Engineer: The target is the putative RNA polymerase sigma factor FecI from unclassified Deltaproteobacteria: MALADMDESSGPRLEFSQVFESHVSFVWRVLEHHGIRGDDVEDAAQEVFIIVAKKLATLNDPSCLRSWLFGIARRVAASHRRRAHVRREQLASDPGKDSADMGQHARNEQVEALTRLESVLGELKEEQRMAFILREVEQLSIQEVAQALGCPLQTAYSRVKAAREHVIAAFREPNPQEVVDAG

The starting minibinder is: MSEEQLERLERKLKEALSLVPDPDEGIIVRVIFLKILLRFARGRPFIDPEEMMERVLERVKRNQ

Modelled complex:
């Protein structure tokens, strides 16, 4: 639209409300990846965006926005995980929480697929899983994934590729040998 | 979630799948859809699942 031409004037590169509306889901997913429980994610996300509001003007390259947000969210998650552990969590009861929450809000067939998806993604190493989520779900470029994960471009590429192959293999129909045994 | 929203999301999924003849790429598109549904089913009011699916569709059009 007409406002898209404002970049020539180097005016406000990014507005806080635009960043929030465009990236709250990305921040939310990053926090969950780093172990924040579903019921605590909203508070942690608020902490992230309070920091963003204070520091957005220090972001010198808007194309780095998502990797910059990833770094903030990772730091907030580490702090929040420490406070939650001290507060009440004695053991890691978080790993199963997402599956139980999904069952309340999805159809039966989708619940099975979601449960399988979480299991398949859980088999990946953390960096591969996050690379897949960032690339495929959050639609970051490979360059943005590399920046977000703090790794070389080639490493981000291979992590995404390995994760894709793992997911594809897991969700491809059971091989005919298994099906033939049933019939 | 509203039934109307789910129907719109499913239409975008079908459109994306129709543009992806490779079954392996279709699996990836379906996995992305499931992750978007998971986020929406958890009642996150600030997440726009239709925008997320639209971005997937745009990428599919560009790649294939």

Analyst: All structures and outcomes here are computed, and none is measured.

Engineer: What does D24->I/L38->V do? Binder D24 lies against target I168 and forms a salt bridge with R172, while binder L38 touches target L114.

Analyst: Computed binding goes down, and the model cannot place the binder reliably. Isoleucine cannot keep the salt bridge and valine has less reach than leucine, so either mutation could be responsible.

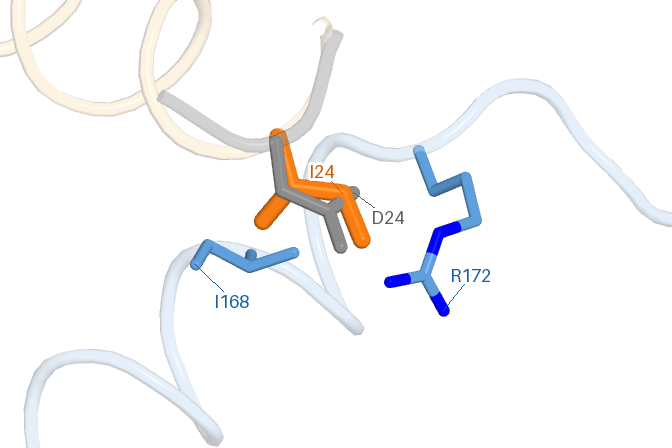
D24->I overlaid on the parent pose near target I168 and R172, with the old side chain gray, the new one orange and target residues blue. Only one of the repeated predictions is pictured each time, with dashes for its possible hydrogen bonds; only those that persist from model to model count as bonds in the text.

Engineer: And I32->H/L37->V? Both are in the binder's second helix, I32 against target E136 and V137, and L37 against target Q110.

Analyst: The modelled interface deteriorates, leaving no trustworthy pose. Polar histidine may suit target V137 poorly, and valine is less comfortable in a helix than leucine.

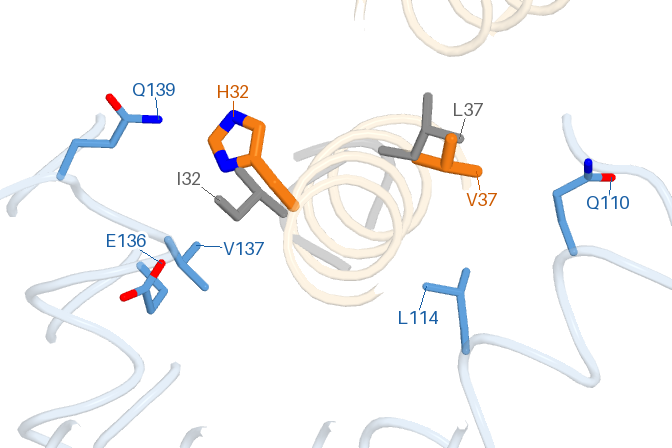
I32->H/L37->V with target Q110, L114, E136 and V137.

Engineer: What about E25->D/L37->A/R42->A? Besides binder L37 on target Q110, this involves the salt bridges from binder E25 to target R164 and from binder R42 to target E32.

Analyst: It is expected to hurt, and the binder's position becomes uncertain. All three side chains get shorter, which plausibly costs both charge pairing and packing.

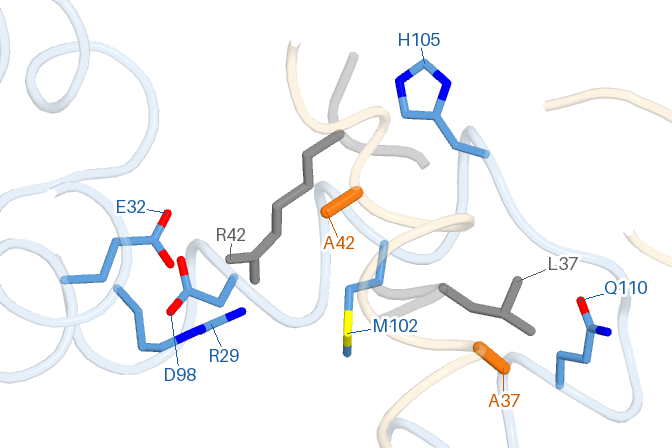
R42->A and L37->A overlaid on the parent pose near target E32 and Q110.

Engineer: Take I27->E/R44->F. Binder I27 nestles against target I168, F171 and R172, and R44, in a binder loop, rests on target W28.

Analyst: By the model, this design is less likely to bind, and no dependable pose emerges. Burying glutamate against a largely hydrophobic patch is probably costly, though the loop mutation may contribute.

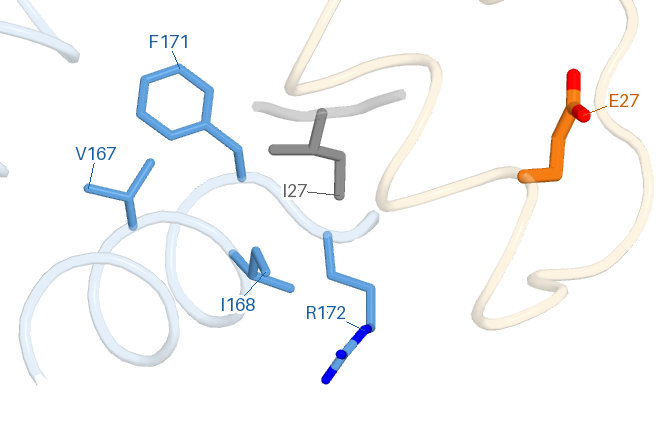
I27->E overlaid on the parent pose near target I168, F171 and R172.

Engineer: How does I27->V/F46->W fare? It alters the same binder isoleucine, along with binder F46, which touches target V24.

Analyst: Computed binding is about level, so the parent sequence stays. Binder V27 keeps target I168 and F171 but loses R172, binder W46 lies on target W28, and binder R39 gains a salt bridge to target E138. Preserving hydrophobic character at both sites may be why the pair is tolerated.

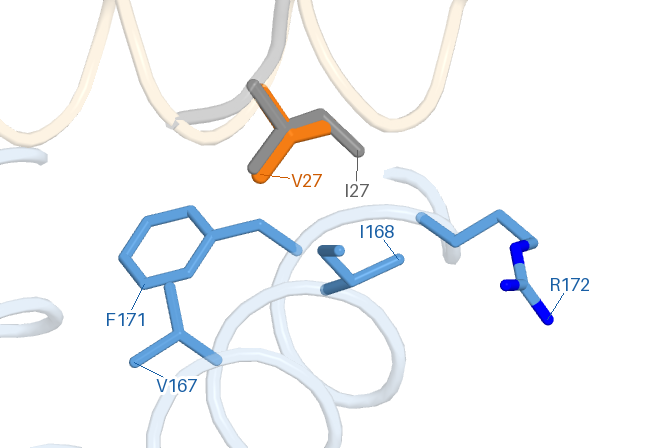
I27->V with target V167, I168, F171 and R172.

Engineer: And I27->V/R59->P? R59, in the binder's third helix, hydrogen-bonds to the backbone of target R135, pairs with E136 and touches Q139.

Analyst: The modelled interface deteriorates, with no convincing placement. Since valine was tolerated alongside F46->W, proline is the likelier cause: it cannot make arginine's polar contacts and tends to break helices.

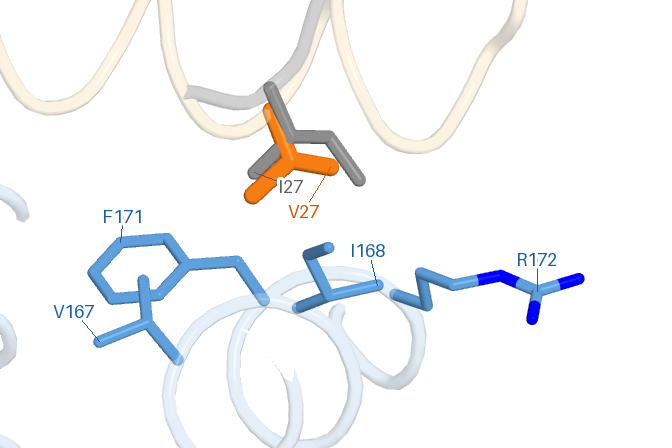
I27->V beside target I168, F171 and R172.

Engineer: What happens with I27->E/I32->R? These binder isoleucines cover the target's I168 and F171 patch and its E136 and V137 patch, respectively.

Analyst: The design is less likely to bind, by the model, and its pose is unresolved. Arginine could in principle pair with target E136, but putting charges at two hydrophobic contacts probably costs more than that could repay.

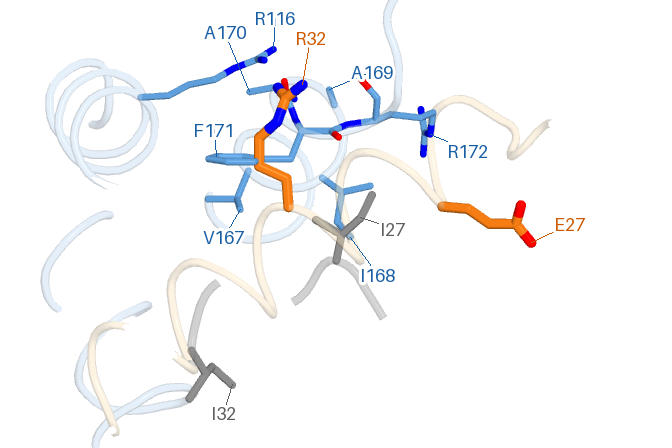
I32->R/I27->E overlaid on the parent pose, with target I168, F171 and R172.

Engineer: Consider R39->Q/K61->R. Binder R39 touches target W28 and R29 and forms a salt bridge with E32. Binder K61 has no lasting target contact.

Analyst: Computed binding goes up sharply, and this becomes the parent sequence. Binder Q39 lies against target R29 and H33 and hydrogen-bonds to E32 and H33, while binder K35 gains target I133. Glutamine plausibly keeps polar contact while relieving repulsion from target R29. Binder R61 still makes no steady contact, but an indirect contribution remains possible.

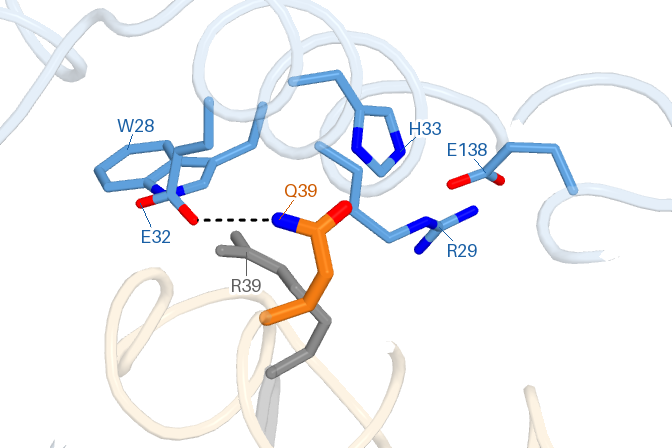
R39->Q with target W28, R29, E32 and H33.

Engineer: From there, what about L38->E/R59->L? Binder L38 now rests on target E118, and binder R59 engages target R135, E136 and Q139.

Analyst: The pair is expected to hurt. Binder E38 touches target L114 but sits near the like charge of E118, and binder L59 loses hold of the target. Both repulsion and the missing polar bonds could matter.

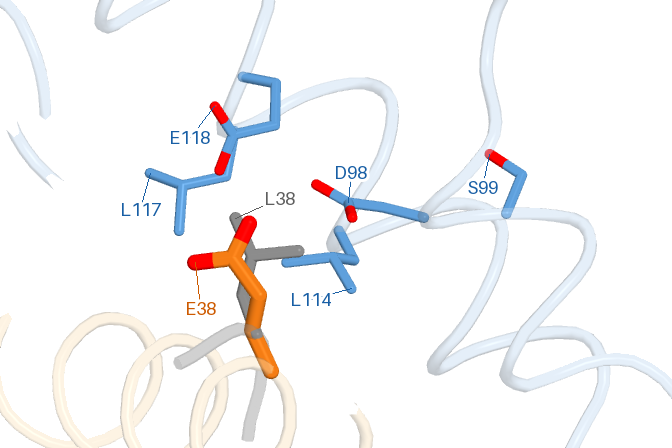
L38->E with target L114, L117 and E118.

Engineer: And E10->K/D24->T/E25->Q? Binder E10, in the first helix, has no steady partner, while binder D24 and E25 pair with target R172 and R164.

Analyst: The modelled interface deteriorates badly. Binder K10 lands near positive target R107, binder T24 keeps only target I168, and binder Q25 trades the salt bridge to target R164 for a hydrogen bond. Each mutation removes an acid near a target arginine, suggesting that charge complementarity matters here.

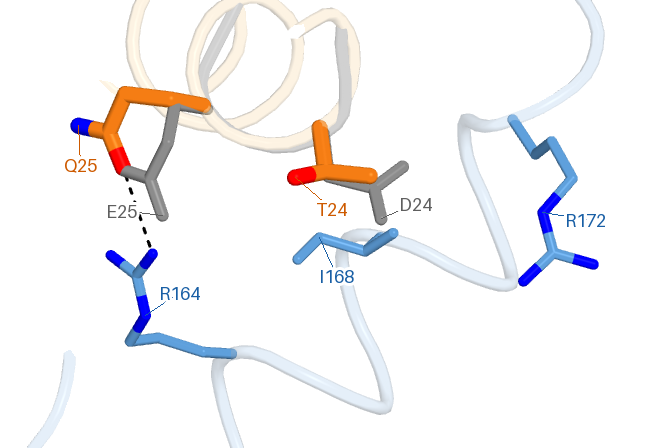
D24->T and E25->Q with target R164, I168 and R172.

Engineer: How about L17->Q/I36->M/I47->L? Binder L17 has no regular target contact, binder I36 grazes target V137, and binder I47 lies on target R29.

Analyst: Computed binding goes down steeply. Binder Q17 and M36 make no steady contact, binder L47 stays on target R29, and binder I28 loses target V167. These modest shifts do not explain so large a drop; the binder's own packing may be disturbed.

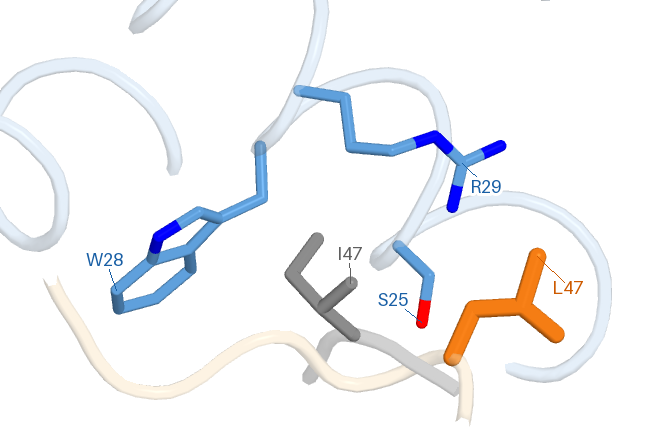
I47->L with target S25, W28 and R29.

Engineer: What does I27->W/I47->F/M52->E do? Binder I27 sits on target I168, F171 and R172, and binder I47 and M52 both touch target R29.

Analyst: By the model, it is far less likely to bind. Binder W27 keeps target F171 and R172 but loses I168. Binder F47 stays on target R29, which binder E52 only brushes despite its opposite charge. Tryptophan may be too bulky, and losing methionine's packing may add to the cost.

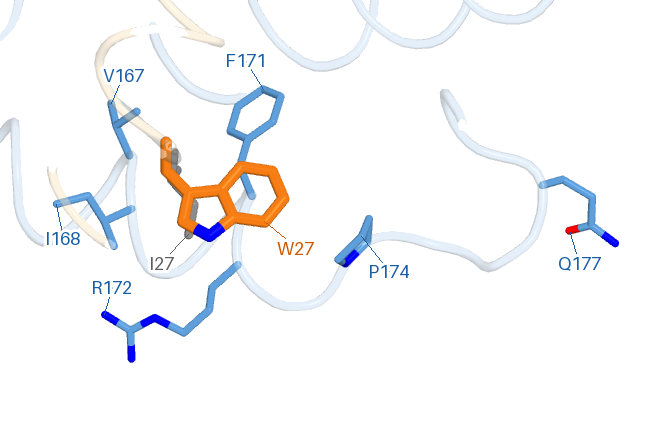
I27->W with target V167, I168, F171 and R172.

Engineer: And V31->A/K35->D? Binder V31 contacts target F132, V167 and F171, and binder K35 stretches across target L117, L121, I133 and V137.

Analyst: The modelled interface improves, making this the parent sequence. Binder A31 just brushes target L117 and V167, while binder D35 keeps target V137 and forms a salt bridge with R29. Binder I27 also gains target V167. Smaller side chains may let the helix settle differently, and the charge reversal may help, but their effects cannot be separated.

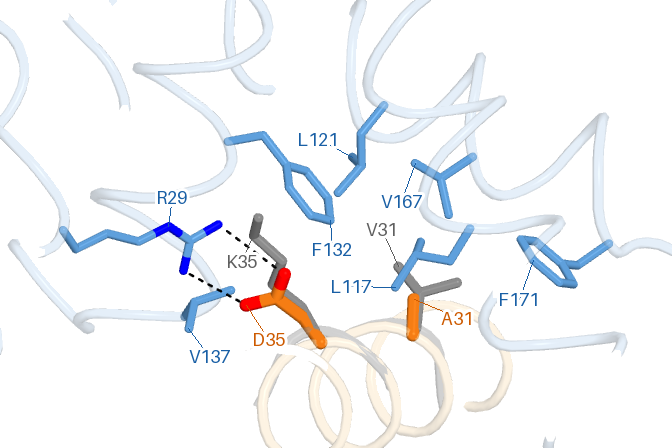
K35->D and V31->A with target R29, L117, V137 and V167.

Engineer: What of A41->V/P45->L? Binder A41 touches target M102, and P45, in the binder's loop, lies on target W28.

Analyst: This is expected to hurt. Binder V41 adds target H105, but binder L45 leaves target W28, and binder R59 loses its backbone bond to target R135. Proline may both shape the loop and supply a ring to lie against tryptophan.

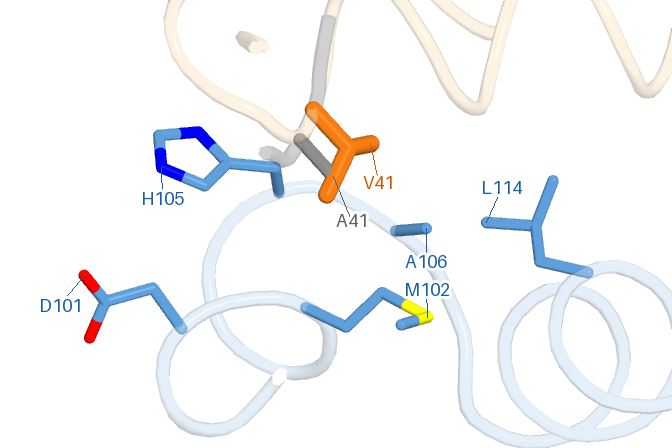
A41->V with target M102, H105 and L114.

Engineer: Take L37->A/R59->Y. Binder L37 only skims target Q110 and L114, while binder R59 bonds to target R135, E136 and Q139.

Analyst: Computed binding goes down a long way. Binder A37 makes no stable contact, binder Y59 merely leans on target Q139, and binder D35 loses its salt bridge to target R29. Tyrosine probably cannot replace arginine's polar network, though trimming leucine may also count.

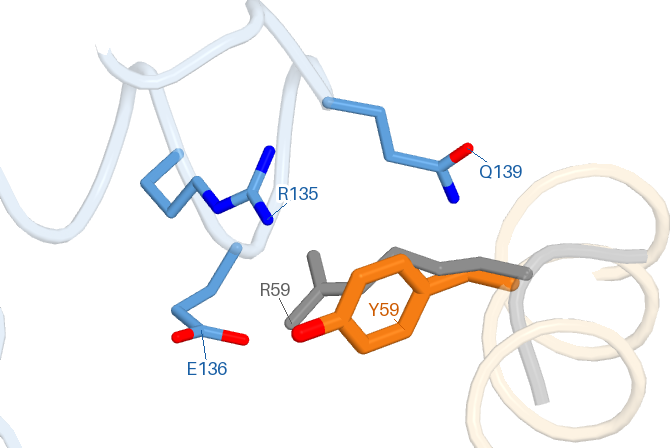
R59->Y with target R135, E136 and Q139.

Engineer: And E10->L/R55->S/R59->Q? Binder E10 now hydrogen-bonds to target Q110, binder R55 grazes target E138 and Q139, and binder R59 has those same bonds.

Analyst: The modelled interface deteriorates severely. Binder S55 gains a hydrogen bond to target Q139, but binder L10 and Q59 only brush target Q110 and Q139, respectively. Even a polar replacement at 59 loses the network, suggesting a need for arginine's reach and charge, although it never changes alone.

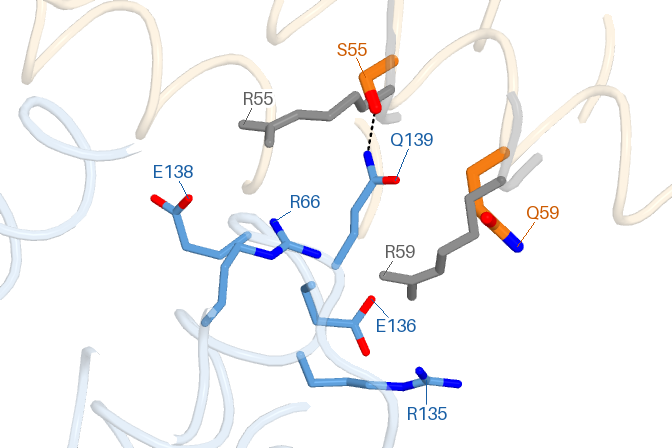
R59->Q and R55->S with target R135, E136, E138 and Q139.

Engineer: What about A41->R/R44->N/I47->M? Binder A41 touches target M102, and binder I47 skims target S25. Binder R44 hydrogen-bonds to target S25, lies against W28 and R29, and pairs with E138.

Analyst: The design is more likely to bind, by the model, and becomes the parent sequence. Binder N44 rests on target W28, while binder R41 and M47 just graze target L114 and S25. Binder L34, L37 and M52 gain packing on target L117, Q110 and R29, respectively, though binder D35 loses its salt bridge. Removing another positive charge near target R29 may help, but no mutation is tested alone.

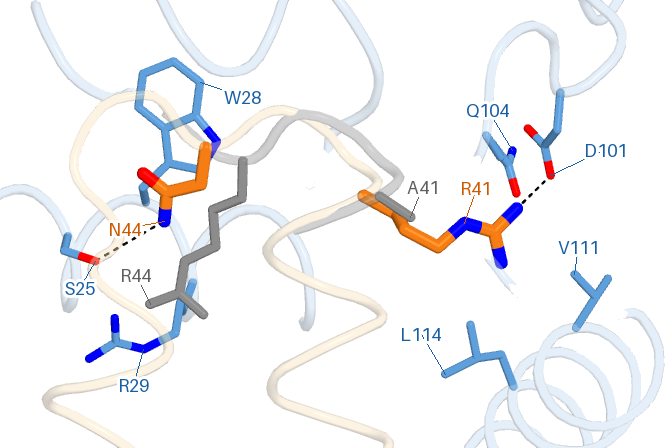
R44->N and A41->R with target S25, W28, R29 and L114.

Engineer: Which design is best overall?

Analyst: That last one, which carries R39->Q/K61->R, V31->A/K35->D and A41->R/R44->N/I47->M. Its interface is confidently modelled, and its computed binding is far above the start: MSEEQLERLERKLKEALSLVPDPDEGIIVRAIFLDILLQFRRGNPFMDPEEMMERVLERVRRNQ

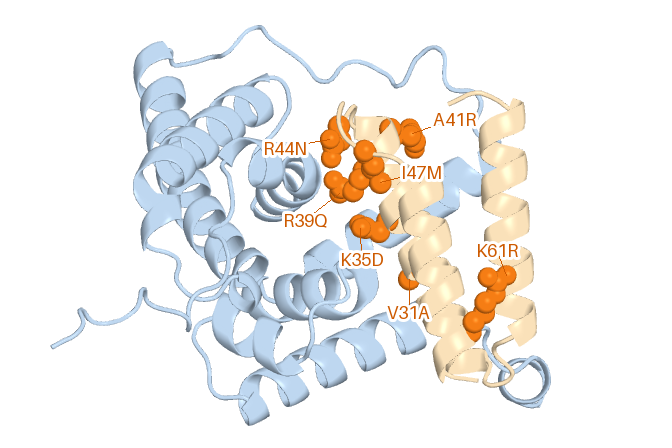
The final complex, with the target pale blue, the binder pale orange and side chains that differ from the start as orange spheres.

Engineer: So what does this target want from a binder?

Analyst: The predictions favor a second helix with medium-sized hydrophobic side chains: binder I27 and I28 on target V167 and I168, binder I32 on target V137, and binder L34, L37 and L38 along target Q110 to E118. Binder positions 31 and 35 can be small.

They favor acids at binder 10, 24 and 25, facing target R107, R172 and R164, and arginine at binder 59 for target R135, E136 and Q139. Around target W28 and R29, they favor neutral polar residues at binder 39 and 44, with packing from binder P45, F46 and M52.

They argue against charge at binder 27 or 32, a bulky ring at 27, an acid facing target E118, and positive charge crowding target R29. Because every design combines mutations, these preferences are inferences, and whether any design really binds is unknown.